A minibinder for a DUF493 domain-containing protein

The target, a DUF493 domain-containing protein (or one domain of it) from an Acidobacteriota bacterium: MTKNQRDQLQESNTKSDKVELEFPLTYAFKVFVDPRTVKEESLYQLVISLLNRPDCVKNSATKSSKTGKYLSYTLNVALENRTEMENLYNAFKQLHGVKYLL

The starting binder, 76 residues long: MIYEKLVKALEEADGDFLKIMNKISKILDKVGDEGGSDEELEKIAKIAHYIINRFLGSGEIIDSVEEFKKEVSNII

Folding the sequences together gives this model.
């Protein structure tokens, strides 16, 4: 007997429930971009603008793909609630030149 | 290989969104550091998008390893 079969029965009892994240929370957003379109400073300013807290980005890092086709920005952002997290994902997704989000 | 690592990450995270995302992020960093192709990076990122969108869209976590394998097989 597999645990997945038992999990399926349990999920029918709890499937509608949301997983609650505990806030405040520092979350590492990873944003893959076309190098010519999105600069790290632009992401930094977007986050500050949306959260209206100038110190919400605790640190950041940039990594290039081996071929240089993408840049990966990691922004460690202090989030106060789930709405802030959702707003950032939606804003990053809508930026021209953003290819992938984590 | 990547598929197996992602399945293991899901199993180890046991439905915890932050754990899943942290493990996938580390897999992605390791693939990039080891010279993985843009295609490999894209596949991992697409799987992460699926998990994120499901979580943020409906508040649901990944239900099972079997559902994850089904969704991932179309991406990989």
């Amino acid at each position: 007997m597999t645990k997945n079969q038992r999990d399926q029965l349990q999920e029918s009892n709890t499937k509608s429930d949301k997983v609650e994240l505990e806030f405040p929370l520092t979350y590492a957003f990873k944003v893959f971009v076309d190098p010519r379109t999105v600069k790290e400073e632009s992401l930094y300013q977007l986050v500050i603008s949306l959260l209206n807290r100038p110190d919400c980005v605790k640190n950041s890092a940039t990594k290039s793909s081996k071929t240089g086709k993408y840049l990966s920005y990691t922004l460690n952002v202090a989030l106060e609630n789930r709405t802030e997290m959702e707003n950032l994902y939606n804003a990053f997704k809508q930026l021209h030149g953003v290819k992938y989000l984590l | 290989m990547i598929y197996e690592k992602l399945v293991k990450a899901l199993e180890e995270a046991d439905g915890d969104f932050l754990k899943i995302m942290n493990k996938i992020s580390k897999i992605l960093d390791k693939v990039g550091d080891e010279g993985g192709s843009d295609e490999e990076l894209e596949k991992i990122a697409k799987i992460a998008h699926y998990i994120i969108n499901r979580f943020l869209g409906s508040g649901e976590i990944i239900d099972s390893v079997e559902e994850f394998k089904k969704e991932v097989s179309n991406i990989i």

The site lay across the target's strands, a helix and neighbouring loops. Binder helices 2 and 3 covered nonpolar and aromatic target residues, including Leu21, Phe32, Tyr89, Tyr100 and Leu102, while binder Asp29 and Asp33 formed salt bridges with target Lys30 and Lys63. A binder loop ran alongside target Val19. All structures and outcomes here were computed rather than measured, and real binding may differ. Each trial was made from, and compared with, the best design so far, called the parent.

1. Asp29Tyr + Ala45Ile + Leu56Asn scored below the parent. In helix 2, Tyr29 traded the salt bridge to target Lys30 for packing and hydrogen bonds on the strands. In helix 3, Ile45 stayed on target Tyr100, while Asn56 left target Tyr89 for Glu86. The binder shifted and lost hydrogen bonds to target Thr67 and Tyr100, but no single swap could be blamed.

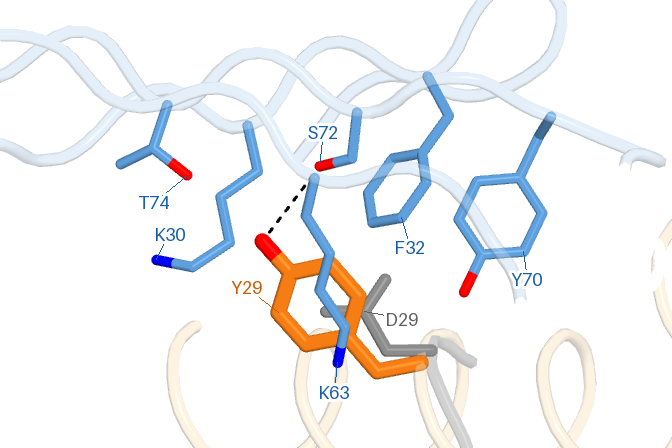
Asp29Tyr near target Lys30, Phe32, Lys63 and Ser72, with the old binder laid onto the new pose; in close-ups the old side chain is gray, the new one orange and target residues blue. Throughout, dashed lines are the polar contacts of just the one model drawn; the description keeps to bonds found in a majority of the models.

2. His49Thr, in helix 3, was predicted to be tolerated. Histidine had only grazed target Leu101, whereas threonine hydrogen-bonded to its backbone. The added bonding brought no evident benefit, and the parent was kept.

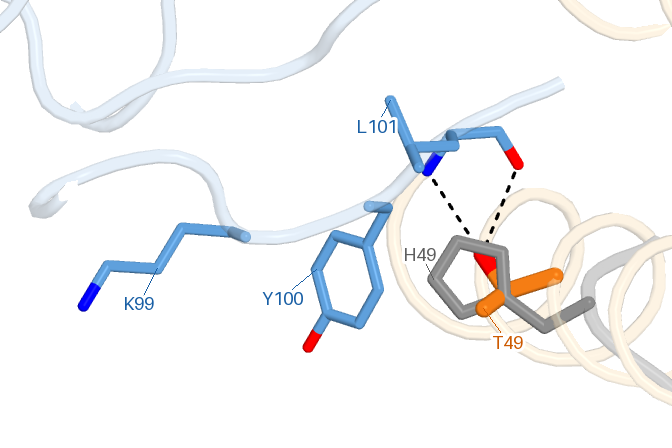
His49Thr with target Lys99, Tyr100 and Leu101.

3. Phe17Arg + Leu28Met + Ala48Leu + Leu56Asn scored far below the parent. The binder could no longer be placed reliably. All the original residues had made nonpolar contacts: Phe17 with target Leu21 and Met85, Leu28 with Phe32 and Leu102, Ala48 with Leu102, and Leu56 with Tyr89. Added charge, polarity or bulk could each have disrupted that surface.

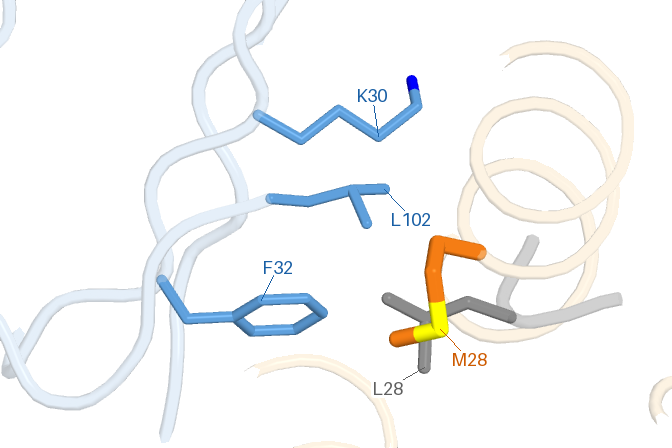
Leu28Met with target Lys30, Phe32 and Leu102.

4. Asp29Glu + Glu42Leu + Glu66Trp left predicted affinity about unchanged. Glu29 preserved the salt bridge to target Lys30. Leu42, in helix 3, gave up a hydrogen bond to target Tyr100 but packed against Tyr70, Lys99 and Tyr100. Position 66, in helix 4, made no lasting contact in either form. The swaps were not retained.

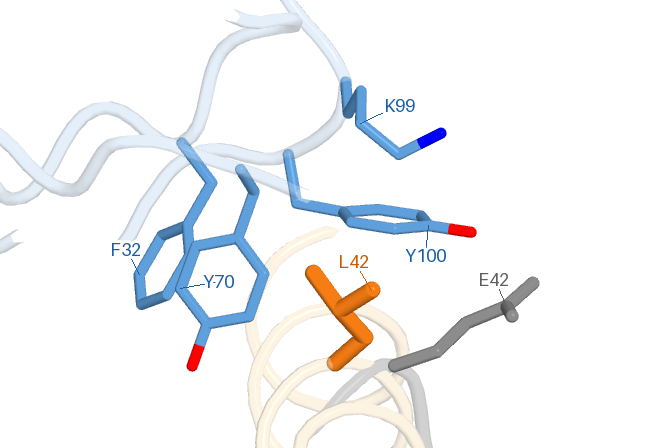
Glu42Leu with target Phe32, Tyr70, Lys99 and Tyr100.

5. Phe17Trp + Ser25Trp + Leu56Asp was predicted to be severely damaging. No dependable binding arrangement emerged. Large rings in helix 2 may have crowded the interface, where Phe17 had rested on target Leu21 and Met85 and Ser25 had just brushed Lys30 and Leu102. Alternatively, aspartate may have been a poor partner for target Tyr89.

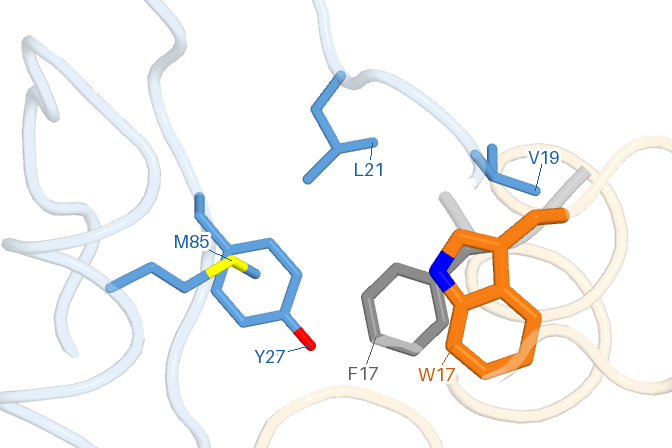
Phe17Trp near target Val19, Leu21, Tyr27 and Met85, with the variant laid onto the earlier design's pose.

6. Ile61Val scored level with the parent. Shortening this loop side chain removed its steady contact with target Val19, which apparently contributed little. The parent stayed.

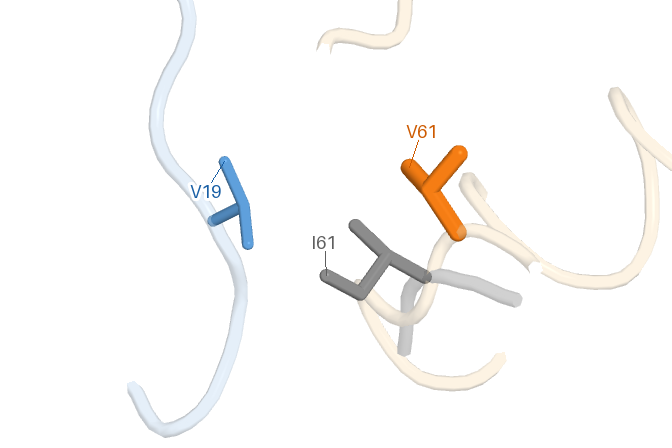
Ile61Val with target Val19.

7. Gly32Met was predicted to be advantageous. Glycine, in helix 2, had made no stable contact, but methionine reached target Phe32, Lys63, Ser64, Ser65 and Ser72. Its long, flexible side chain probably filled vacant space over the strands, and methionine also suits a helix better than glycine does. Binder Ser25 gained a hydrogen bond to target Lys30, although Glu42 lost its bond to Tyr100. This design became the parent.

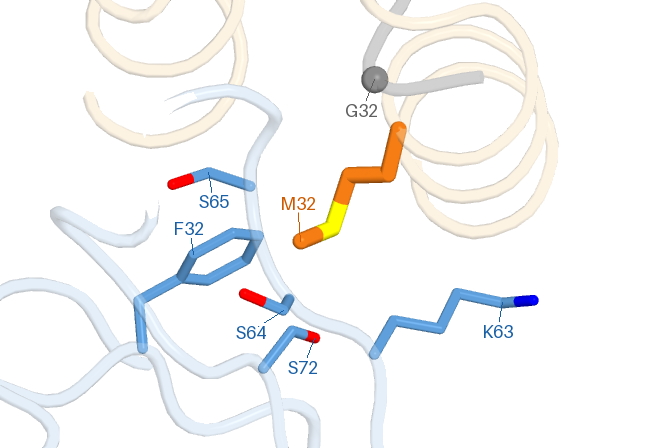
Gly32Met with target Phe32, Lys63, Ser64, Ser65 and Ser72.

8. Phe55Leu decreased predicted affinity. In helix 3, phenylalanine had packed on target Leu21 and Arg82, and its backbone had hydrogen-bonded to Arg82. Leucine lay against target Val19 instead, and binder Ile52 lost touch with Tyr27. In this parent, the ring seemed to help seat the end of the helix.

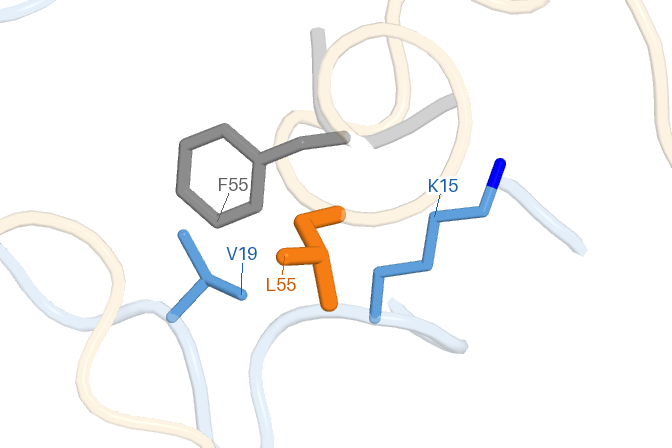
Phe55Leu near target Lys15 and Val19, with the old binder laid onto the new pose.

9. Asp33Asn, in helix 2, scored below the parent. The salt bridge with target Lys63 became a neutral hydrogen bond, and binder His49 lost its packing on target Leu101. Since the two side chains are nearly the same shape, the negative charge was probably what mattered.

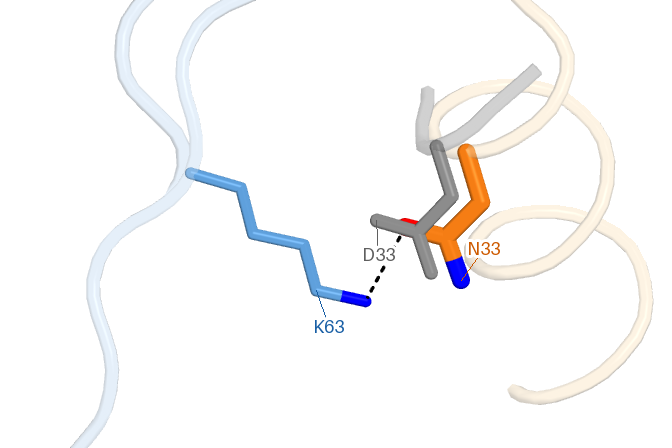
Asp33Asn with target Lys63.

10. Leu56Met + Gly57Lys + Ile61Val increased predicted affinity. Met56 kept leucine's contacts with target Met85 and Tyr89 and extended to Glu86. Lys57 sat near target Lys93, an unpromising pairing of like charges, though replacing glycine may have steadied helix 3. Val61 packed on target Val19, and binder Gly59 gained a backbone hydrogen bond to the same residue. The credit could not be divided, and all three swaps were carried forward.

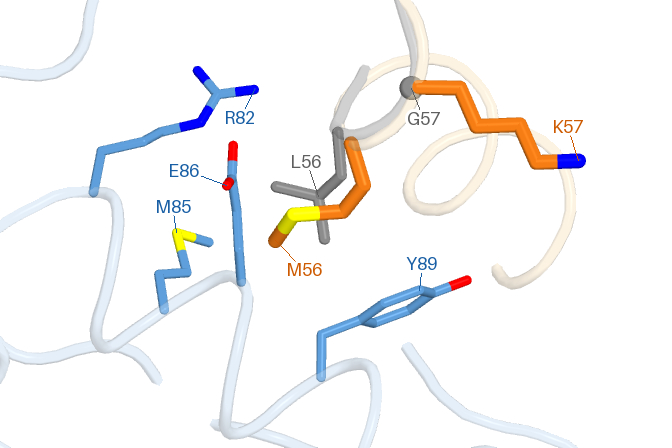
Leu56Met and Gly57Lys with target Arg82, Met85, Glu86 and Tyr89.

11. Leu41Phe + Ala45Val + Ile52Val, all in helix 3, scored far below the parent. Phe41 moved from target Ser65 to Phe32 and Tyr70, Val45 kept alanine's partners, and Val52 lost target Tyr27. Binder Leu28 and His49 also came away from target Leu102 and Leu101, respectively. Extra bulk at one end of the helix and less at the other may have spoiled the fit.

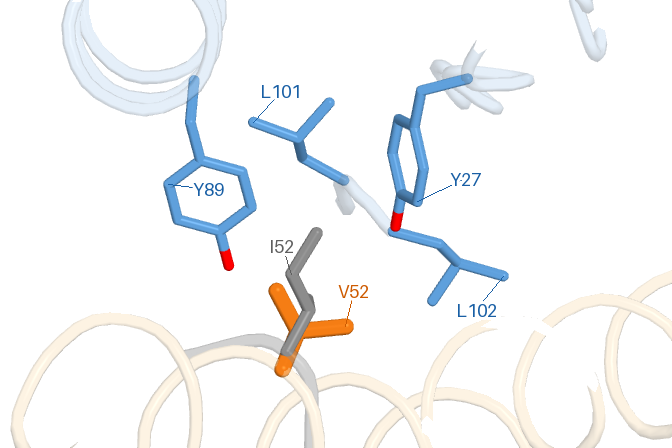
Ile52Val with target Tyr27, Tyr89, Leu101 and Leu102.

12. Leu10Phe + Ile20Leu + Asp38Leu + Ile52Leu scored above the parent. Positions 10 and 20, in helices 1 and 2, had no steady target contact, so any effect was presumably indirect. In helix 3, Leu38 gave up a hydrogen bond to target Thr67 and packed on Lys69 and Tyr70. Leu52 exchanged target Tyr27 for Leu101 while keeping Tyr89 and Leu102. Better nonpolar packing was a plausible cause, though no swap was tested alone. All four passed into the new parent.

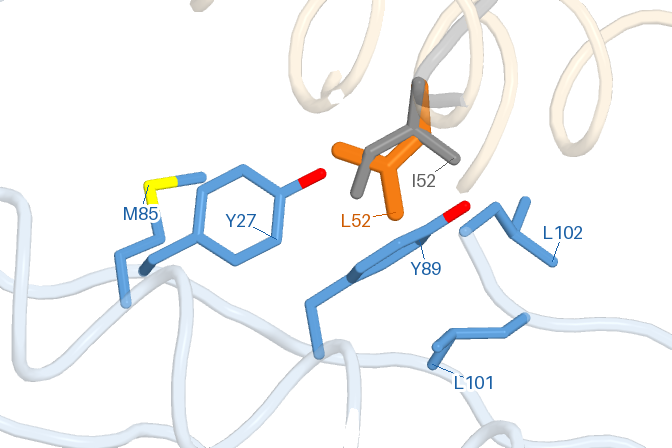
Ile52Leu with target Tyr27, Met85, Tyr89, Leu101 and Leu102.

13. Leu28Arg sharply decreased predicted affinity. Leucine, in helix 2, had lain against target Phe32 and Leu102, and with arginine the binder had no credible placement. A long, positively charged side chain was probably incompatible with this nonpolar patch close to target Lys30.

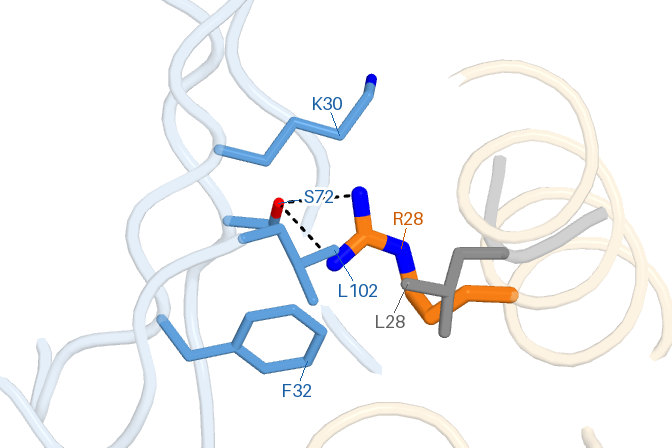
Leu28Arg with target Lys30, Phe32, Ser72 and Leu102.

14. Phe55Leu, applied to the current parent, was predicted to be tolerated. Leucine lost the packing on target Val19 and Arg82 but, unlike in trial 8, kept both the Leu21 contact and the backbone hydrogen bond to Arg82. The intervening swaps may have held the helix in place without the ring. Phe55 was retained.

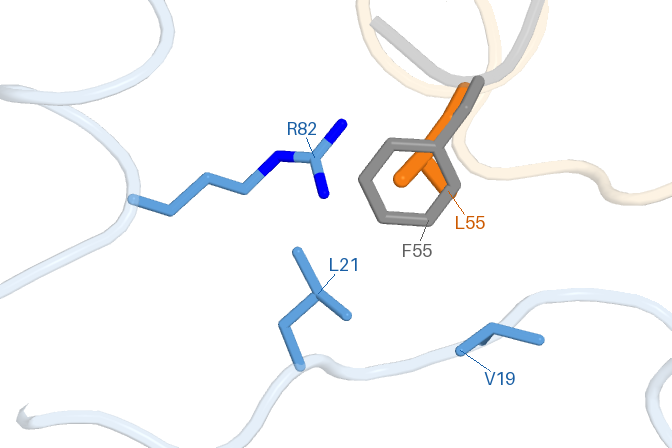
Phe55Leu with target Val19, Leu21 and Arg82.

15. Met32Lys was predicted to be highly damaging. Lysine abandoned all of methionine's partners and lay on target Tyr70, while binder Leu28 lost target Phe32 and Leu102. Length alone was evidently not enough, and a positive charge was probably unwelcome beside target Lys63.

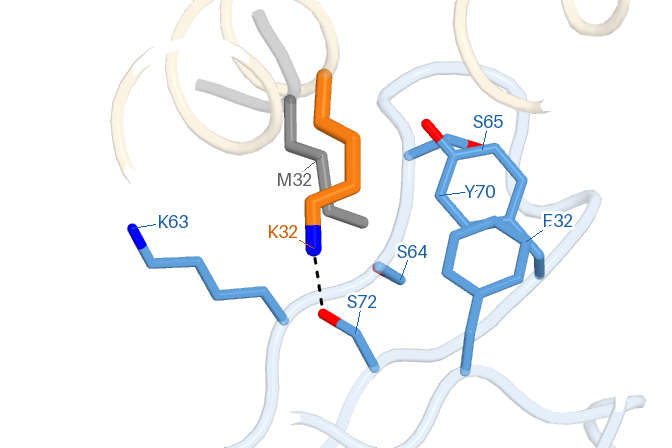
Met32Lys with target Phe32, Lys63, Ser64, Ser65, Tyr70 and Ser72.

16. Asp29Met + Ser58Thr + Asp63Thr scored about the same as the parent. Met29 exchanged the salt bridge to target Lys30 for packing on Phe32, Lys63, Ser65 and Ser72. Thr58, ending helix 3, remained marginal to the interface. In the loop, Thr63 removed a like-charge pairing with target Asp17 and hydrogen-bonded to the Ser16 backbone. The binder shifted, gains and losses apparently cancelled, and the parent stood.

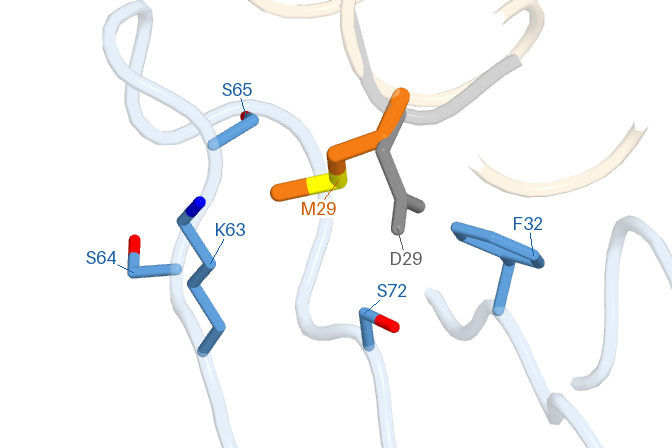
Asp29Met near target Phe32, Lys63, Ser65 and Ser72, with the old binder laid onto the new pose.

17. Glu42Asp + Lys46Gln + Ala48Glu + Gly59Ala greatly decreased predicted affinity. The shorter Asp42 lost the salt bridge to target Lys69, though it hydrogen-bonded to Tyr70 and Tyr100. Gln46 stayed on target Tyr100, and Ala59 kept the backbone bond to Val19. Glu48 put a charge against nonpolar target Leu102, which binder Leu28 no longer touched. That mismatch and the lost salt bridge were both suspects.

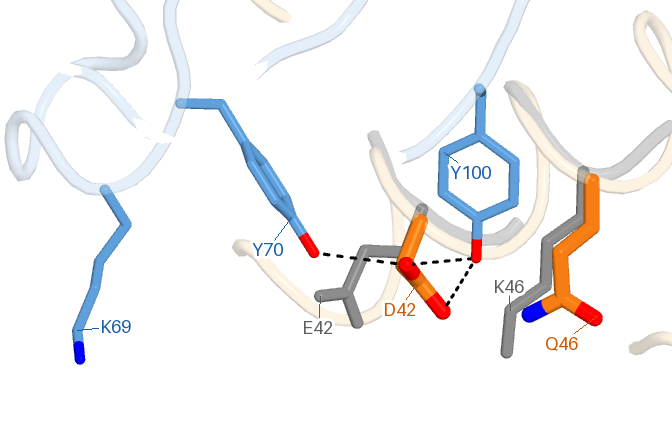
Glu42Asp and Lys46Gln with target Lys69, Tyr70 and Tyr100.

The best design came from trial 12 and carried Leu10Phe + Ile20Leu + Gly32Met + Asp38Leu + Ile52Leu + Leu56Met + Gly57Lys + Ile61Val. It scored far above the starting binder, with a confidently predicted interface.

Its sequence: MIYEKLVKAFEEADGDFLKLMNKISKILDKVMDEGGSLEELEKIAKIAHYILNRFMKSGEVIDSVEEFKKEVSNII

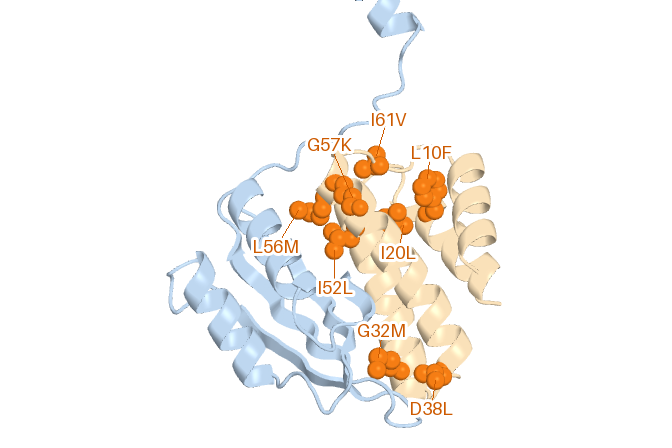
The whole final complex, with the target pale blue, the binder pale orange and side chains that differ from the start as orange spheres.

The predictions favored a nonpolar binder face bordered by acidic residues. Single swaps gave the clearest evidence, supporting leucine at binder position 28 over target Phe32 and Leu102, methionine at 32 reaching from target Phe32 to Ser65, and a negative charge at 33 opposite target Lys63. Phenylalanine at 55, against target Leu21 and Arg82, was the safer choice, although leucine sufficed in one parent.

Grouped swaps suggested, less firmly, leucine at binder positions 38 and 52, methionine at 56 against the target helix, and a small, uncharged residue at 48. Binder Asp29 and Glu42 paired with target lysines, but both could be replaced in some combinations without a predicted loss. Above all, the predictions argued against positive charge at binder positions 28 and 32. More tentatively, they also disfavored polar or charged residues at 17, 48 and 56, and large rings at 25 and 41.